# Fitting a minibinder to a helix and loop on a lyase family enzyme

A protein surface that mixes charges, hydrocarbon and exposed backbone poses an awkward problem: a binder has to cover the greasy parts while compensating the polar groups for any water it displaces. Here that surface belongs to a catechol 2,3-dioxygenase-like lactoylglutathione lyase family enzyme from Catenibacillus scindens, and the binder is a helical protein of 71 residues.

Target sequence: MIKICSYSHIGFNVKNMEKMLEFYCSKLGMREKFTLTTDDILDFSRYEESQGIVPSPHSKVYIESAKAHPGRPLITYVEMATNQFLEFFYCYEDLKDCPEMSRYYGYQHLAIQVENLEDTWETIIKNGIVPDSPINMGPDFTKQFWVHDPEGNRIEFMEYTSRSFQVLGHRRDGAQDFC

Starting binder: MDINAELNSAREVALYMMALKQAMALADATGEEADRKFVREMARNLLKQLKKNGWPEELVEWSEEVIERFS

A model of the two together, with the target as the first chain:
Amino acid sequence: MIKICSYSHIGFNVKNMEKMLEFYCSKLGMREKFTLTTDDILDFSRYEESQGIVPSPHSKVYIESAKAHPGRPLITYVEMATNQFLEFFYCYEDLKDCPEMSRYYGYQHLAIQVENLEDTWETIIKNGIVPDSPINMGPDFTKQFWVHDPEGNRIEFMEYTSRSFQVLGHRRDGAQDFC
Amino acid sequence: MDINAELNSAREVALYMMALKQAMALADATGEEADRKFVREMARNLLKQLKKNGWPEELVEWSEEVIERFS
């Protein structure tokens, strides 16, 4: 049996780190915890070599990139909540922009639970974020509103209600599950 | 909605912006010039109030974009 404790982080390839860090740290109040540099990657690679460990094909890609960009930041961990992170990768080559996610299979959005949704909505506006939606009740009876970050990633801020299916569950057995 | 409302707090700005977004949706749906004019007038007041009280430039820029879009 796999015993899952929680999620740890979600990784992003980032085009403009300055704007992304401003959005998540300055405007949303998250904390930049640490940054791994290309030198850190190379130091770890040398440690592994000293132990007789052969890098995987995935690791070799990062090692090659690190050799090409010495002394540079590579990955910044932004703490969203205690020990839960957004992992932002510095991209030193142009990558293709992600198409509209609602039209493609894969990652769609990040949902962030907040203590008070109305206070959050007012705070982000004070900090210069224009929301994409008003506060609405979703079909699972959770309140939410939407924003996007500077690179177009969709973010849902949400607050559970006493009726939220995410808390209570939901069954369609002919009885009404709503309170 | 009072298109000349003073907006002195984050709560007032936030509620005004919600009302403005609703007015924008109505104007898009109807296509009526009166609805588009109302949006422009609300957005001009928002712009005035944001500049008066030193609100973030992103909100000022958004207000300017709304005025242009509904012109």
């Amino acid at each position: 049996m796999i015993k899952i404790c929680s999620y740890s982080h979600i990784g992003f390839n980032v085009k403009n780190m300055e704007k992304m860090l401003e959005f998540y740290c300055s405007k949303l109040g998250m904390r930049e915890k640490f940054t791994l540099t290309t030198d850190d990657i190379l130091d770890f690679s040398r440690y592994e070599e000293s132990q007789g460990i052969v890098p995987s094909p995935h690791s070799k890609v990062y090692i090659e990139s690190a050799k090409a960009h010495p002394g540079r930041p590579l990955i910044t961990y932004v703490e969203m909540a205690t020990n839960q992170f957004l992992e932002f990768f510095y991209c030193y080559e142009d990558l293709k922009d992600c198409p509209e996610m609602s039209r493609y299979y894969g990652y769609q959005h990040l949902a962030i639970q907040v203590e008070n949704l109305e206070d959050t909505w007012e705070t982000i506006i004070k900090n210069g974020i224009v929301p994409d939606s008003p506060i609405n009740m979703g079909p699972d009876f959770t309140k939410q509103f939407w924003v996007h970050d500077p690179e177009g990633n969709r973010i849902e801020f949400m607050e559970y209600t006493s009726r939220s299916f995410q808390v209570l569950g939901h069954r369609r057995d002919g009885a009404q599950d709503f309170c | 909605m009072d298109i000349n409302a003073e907006l002195n707090s984050a709560r007032e700005v936030a509620l005004y912006m919600m009302a403005l977004k609703q007015a924008m949706a109505l104007a898009d749906a109807t296509g009526e010039e009166a609805d588009r004019k109302f949006v422009r007038e609300m957005a001009r007041n928002l712009l005035k109030q944001l500049k008066k009280n030193g609100w973030p430039e992103e909100l000022v820029e958004w207000s300017e974009e709304v005025i242009e879009r509904f012109s």

Every structure here is a model, and every statement about binding is a prediction from the modelled interface, with nothing measured.

The site is the target's helix from W121 to N127, the loop that follows it, and K27. The binder approaches with its first and third helices and the loop before the third. Apart from K27, all the target residues discussed are numbered above 100, and the lower numbers are the binder's. Each round mutates the reference, meaning the best design so far, and is compared with it.

## Around the end of the target's helix

Round 1 introduces W55R + E58R, and the variant is predicted to bind far less strongly than the starting design. In the reference, W55 lies against the target's K126, and E58 forms a salt bridge with K27. The variant cannot be placed reliably, so its contacts are unknown, but arginines facing lysines would plausibly repel.

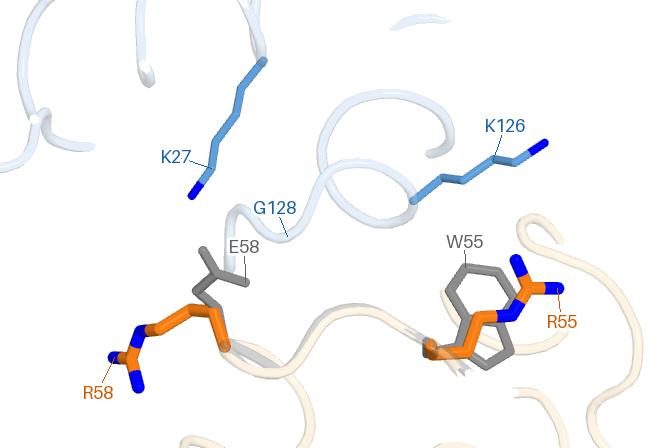
W55R + E58R overlaid on the earlier pose near K27, K126 and G128, with old side chains gray, new ones orange and target residues blue. Each close-up shows one of several predicted models, with close polar atoms joined by dashes; the description keeps to bonds found in a majority of the models.

In round 2, given R11Y, predicted binding drops. R11 rests against the target's E122 and pairs with its charge, which a neutral tyrosine cannot do. That is a likely cost, though the variant's position is too uncertain to confirm it.

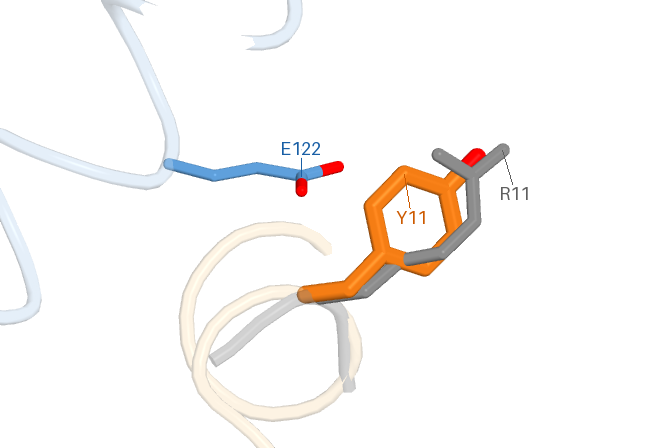
R11Y overlaid on the earlier pose beside the target's E122.

Adding V13I + L59V in round 3 should make binding much weaker. V13 only grazes the target's I125, whereas L59 sits against I125 and G128. A shorter valine might leave a gap there, but no dependable pose emerges, and this round cannot separate the mutations.

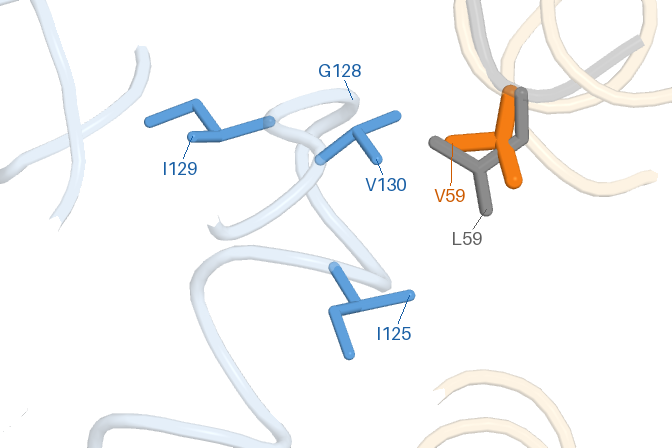
L59V with the target's I125, G128, I129 and V130.

## Along the target's proline-bearing loop

Predicted affinity after K21Q + P56K, in round 4, is about unchanged. Glutamine keeps the lysine's hydrogen bond to the P131 backbone and also meets S133 and P134. K56 adds N127 to the proline's contact with G128, and the binder's Q22 reaches P134. These extra contacts bring no net gain, and the starting design remains the reference.

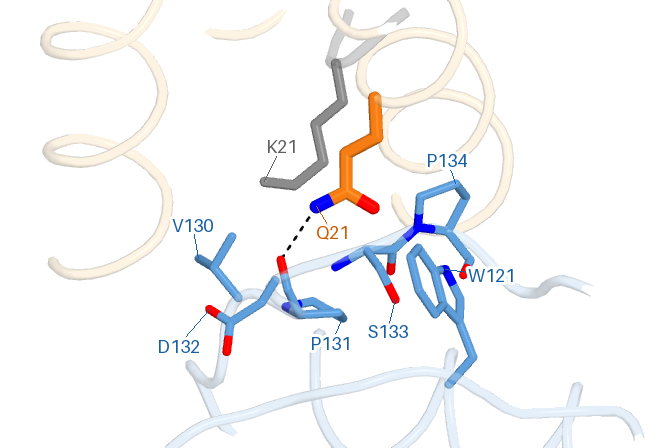
K21Q beside the target's W121 and the loop from V130 to P134.

Round 5 combines V13I + Q22R, and this variant is predicted to bind far more strongly. Where Q22 has no steady partner, R22 lies against P134 and hydrogen-bonds to the I135 backbone, a natural role for a long side chain tipped with donors. I13, like the valine, only brushes I125. Nearby, K21 settles against P131, and A10 gains contact with E122 as R11 loses some.

The contacts point toward the arginine, although neither mutation is tested alone. Since V13I is tolerated here, L59V becomes the likelier cause of the loss in round 3. V13I and Q22R both enter the reference.

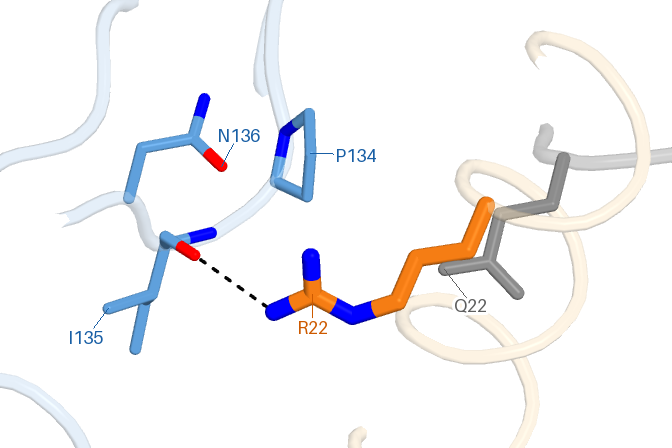
Q22R with the target's P134, I135 and N136.

With K21E + L59N in round 6, predicted binding falls sharply, and the model finds no convincing placement. K21 touches W121 and P131 and donates a hydrogen bond to the latter's backbone, which a carboxylate cannot do. Asparagine, meanwhile, replaces the leucine covering I125 with a polar group. Either could be costly.

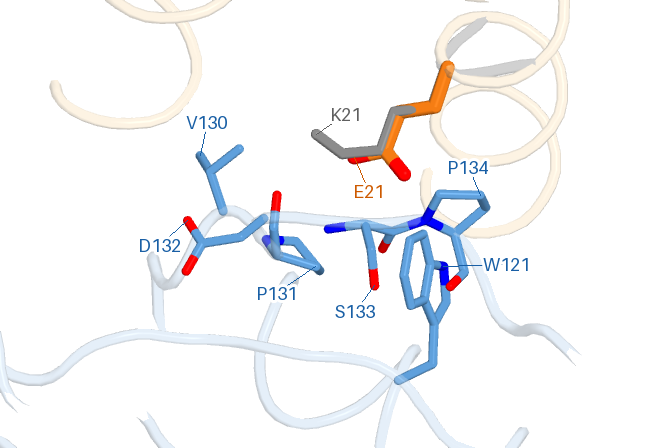
K21E overlaid on the earlier pose near the target's W121 and V130 to P134.

K21F alone, in round 7, should make binding tighter. The hydrogen bond to P131 goes, but the ring keeps contact with W121 and P131 and spreads across D132, S133 and P134. R11 also regains close contact with E122, while A10 lets go of it. Tryptophan and proline rings are good partners for an aromatic face, and covering them seems to be worth more than the lost bond. F21 is carried forward.

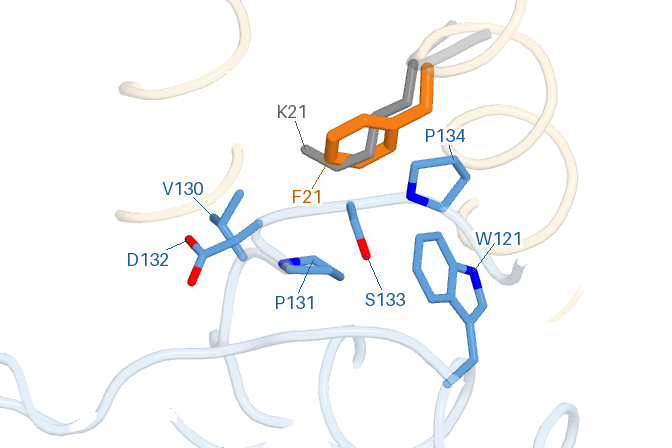
K21F against the target's W121 and the loop from V130 to P134.

## Across the target's helix and its flanks

Round 8 brings M17L + E58V, and the expected affinity is much lower. L17 adds W121 and P131 to the methionine's contact with I125. V58 meets G128 and V130, and A10, W55 and L59 pick up contacts too, but the salt bridge to K27 is gone. Losing that charge pair may outweigh the added packing, though the leucine could also fit poorly.

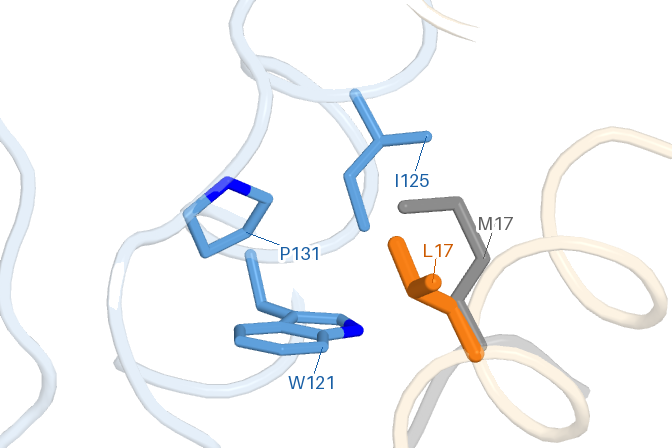
M17L among the target's W121, I125 and P131.

The A14M variant of round 9 is predicted to bind about as strongly as the reference. A14 sits against E122, with a backbone hydrogen bond to W121. Methionine loses that bond but lies along E118, W121 and E122, and R11 gains salt bridges to E118 and D119. Against this, F21 slips off P131. The changes appear to cancel, and alanine stays.

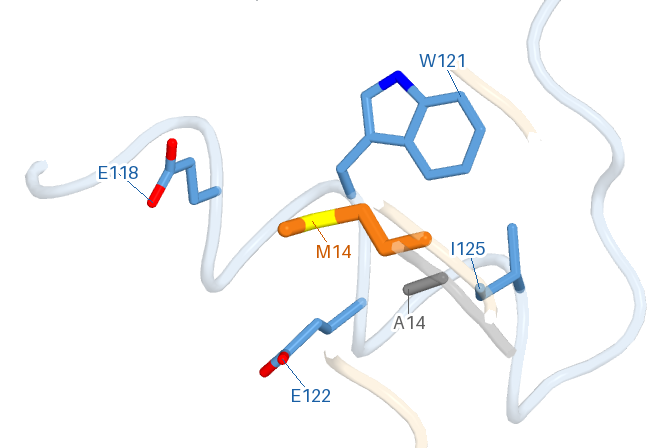
A14M with the target's E118, W121, E122 and I125.

Given R11L in round 10, modelled binding weakens. Leucine preserves both the side-chain contact and the backbone hydrogen bond with E122, leaving the salt bridge as the only interaction lost. Together with the tyrosine result, this suggests that the charge at position 11 matters.

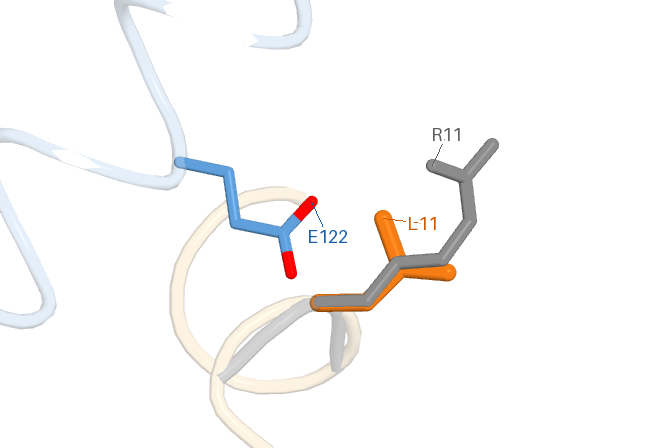
R11L beside the target's E122.

Adding M18L + F21R in round 11 should weaken binding greatly. L18 touches W121, P134 and I135, just as methionine does. R21 hydrogen-bonds to the P131 backbone and follows the loop from D132 to P134, but gives up the ring's packing against W121 and P131. Uncovering those residues is a plausible cost, although M18L may contribute.

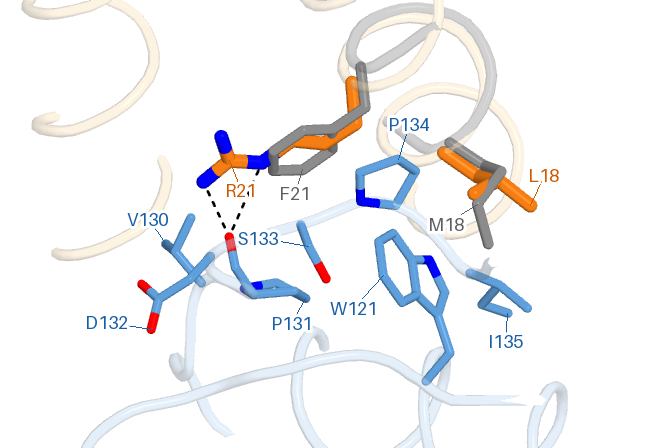
M18L + F21R near the target's W121 and the loop from V130 to I135.

Predicted affinity following A14I, in round 12, turns out much lower. Isoleucine contacts W121 and E122 without alanine's backbone hydrogen bond, but methionine loses that bond at no net cost. More telling, R11 loses its packing and backbone bond with E122, A10 moves from K126 to E122, and W55 and P56 find new partners. I infer that a side chain branched close to the backbone disturbs the seating of the helices, while a flexible one can bend away.

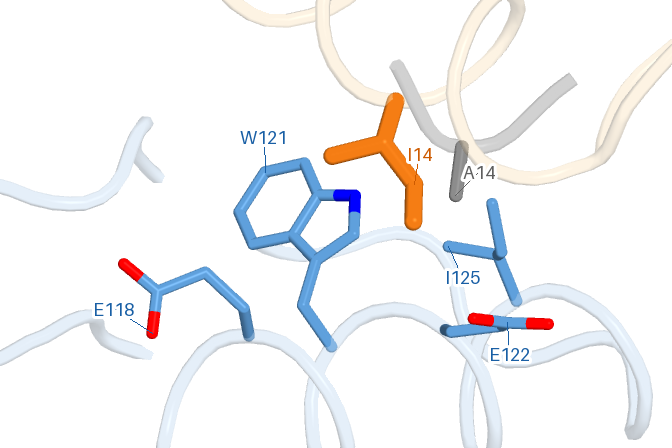
A14I with the target's E118, W121, E122 and I125.

Round 13 pairs A10G + R11L, and the variant is predicted to bind less strongly. Without alanine's methyl group against K126, G10 only skims that residue and E122. L11 again lacks the salt bridge, and F21 loses D132. Because R11L already does harm alone, the glycine's share is unclear.

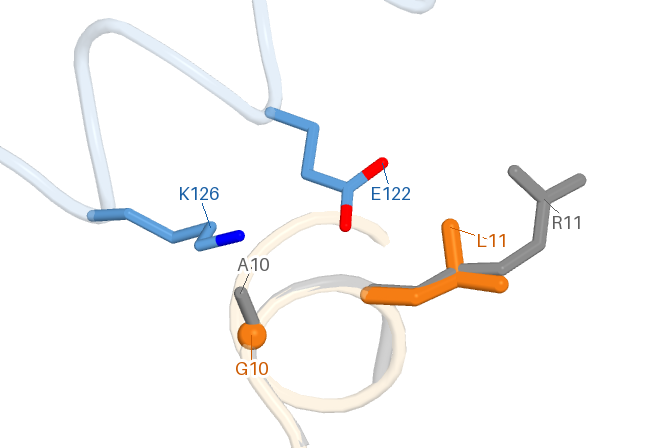
A10G + R11L beside the target's E122 and K126.

## The loop from G128 to I135 and neighbouring K27

With M18I + F21L in round 14, predicted binding declines. I18 keeps the methionine's partners, while L21 holds W121, S133 and P134 but misses P131 and D132. Added contacts from R11 to D119, I13 to I125 and R22 to P134 do not compensate. Leucine may cover this loop less well than a flat ring, but the mutation at 18 could also be responsible.

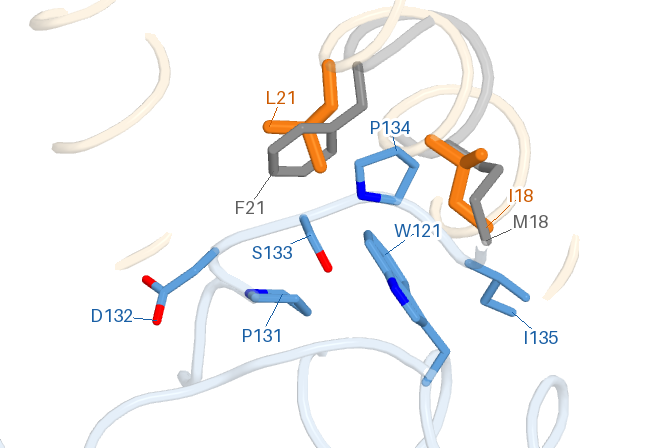
M18I + F21L near the target's W121 and the loop from P131 to I135.

E58Y, in round 15, should make binding far weaker. Tyrosine hydrogen-bonds to the backbone of I125, K126 and G128 and rests against G128 and V130, which looks attractive. However, the K27 salt bridge disappears and P56 comes away from G128. The new bonds may merely replace bonds to water, leaving the lost charge pair uncompensated.

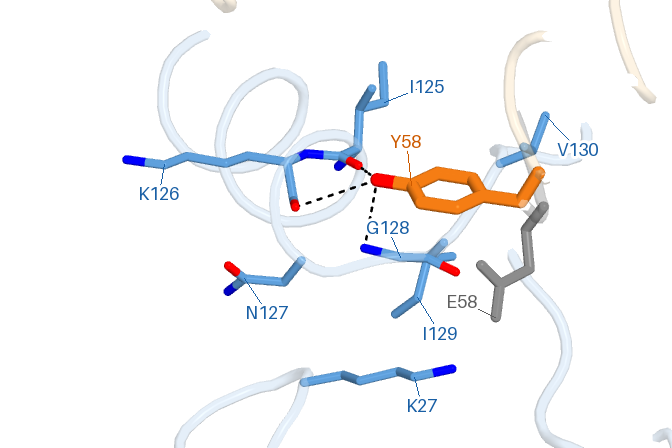
E58Y with the target's K27 and residues I125 to V130.

After F21Y + P56K in round 16, the computed affinity is lower. Tyrosine keeps most of the phenylalanine's partners, trading its packing against P131 for a hydrogen bond to that backbone. K56 again touches N127 and G128. P56K is also part of the neutral pair in round 4, which casts some suspicion on the hydroxyl without settling the matter.

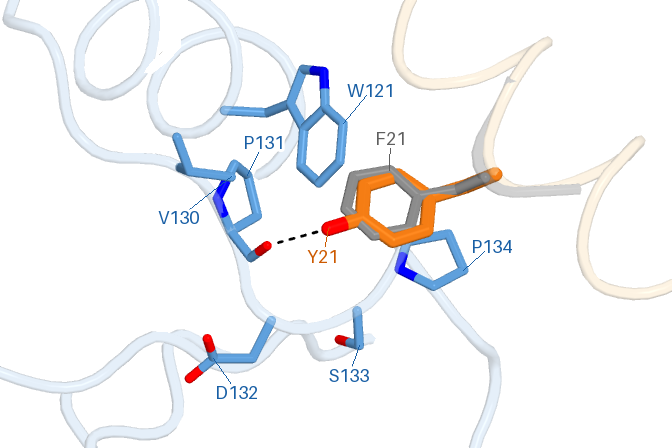
F21Y against the target's W121 and the loop from V130 to P134.

The L59S + W62Y variant of round 17 is predicted to bind far less strongly. Y62 still meets V130, as the tryptophan does, but S59 makes only glancing contact with I125, G128 and V130. W55 gains contact with I125. Losing the leucine's hydrophobic cover would fit the other substitutions at 59, though each comes with a second mutation.

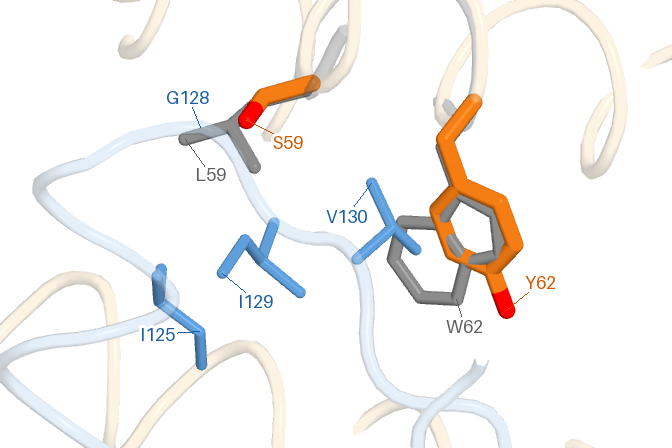
L59S + W62Y near the target's I125, G128, I129 and V130.

Given E58L in round 18, expected binding drops. Leucine gives up the salt bridge and hardly reaches K27, G128 or V130, although L59 gains contact with V130. Every replacement at 58 removes the acid, and every such variant fares worse, which argues that the pairing with K27 is valuable.

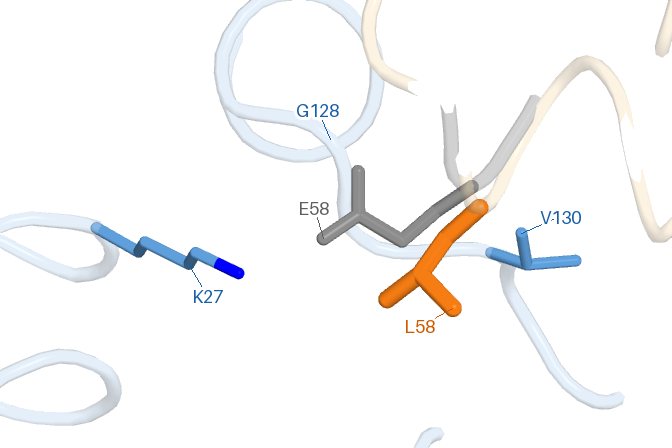
E58L with the target's K27, G128 and V130.

## What this surface asks of a binder

The best design is the one from round 7, carrying V13I + K21F + Q22R. It is predicted to bind far more strongly than the start, and its interface is modelled with confidence.

Final binder: MDINAELNSAREIALYMMALFRAMALADATGEEADRKFVREMARNLLKQLKKNGWPEELVEWSEEVIERFS

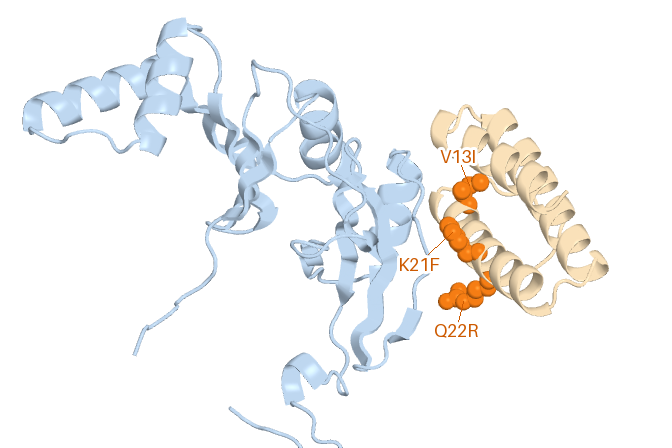
The whole final complex, with the target pale blue, the binder pale orange and side chains that differ from the start as orange spheres.

The predictions favor a hydrophobic centre bordered by matched charges. On the binder, phenylalanine at 21 spans the target's W121 and the loop from P131 to P134, while R11 pairs with E122 and E58 with K27. Each of these choices is supported by single mutations. Position 14 suits alanine and tolerates flexible methionine.

The evidence from paired mutations is less direct. It favors arginine at 22, reaching the I135 backbone, alongside isoleucine at 13, and it supports keeping leucine at 59 against I125. A10, M17, M18, W55, P56 and W62 complete the interface, but their individual contributions remain unresolved.

The predictions argue against isoleucine at 14, smaller or polar residues at 59, and giving up either salt bridge. Extra contacts alone are a poor guide on this surface, since several variants gain them and are still expected to bind more weakly.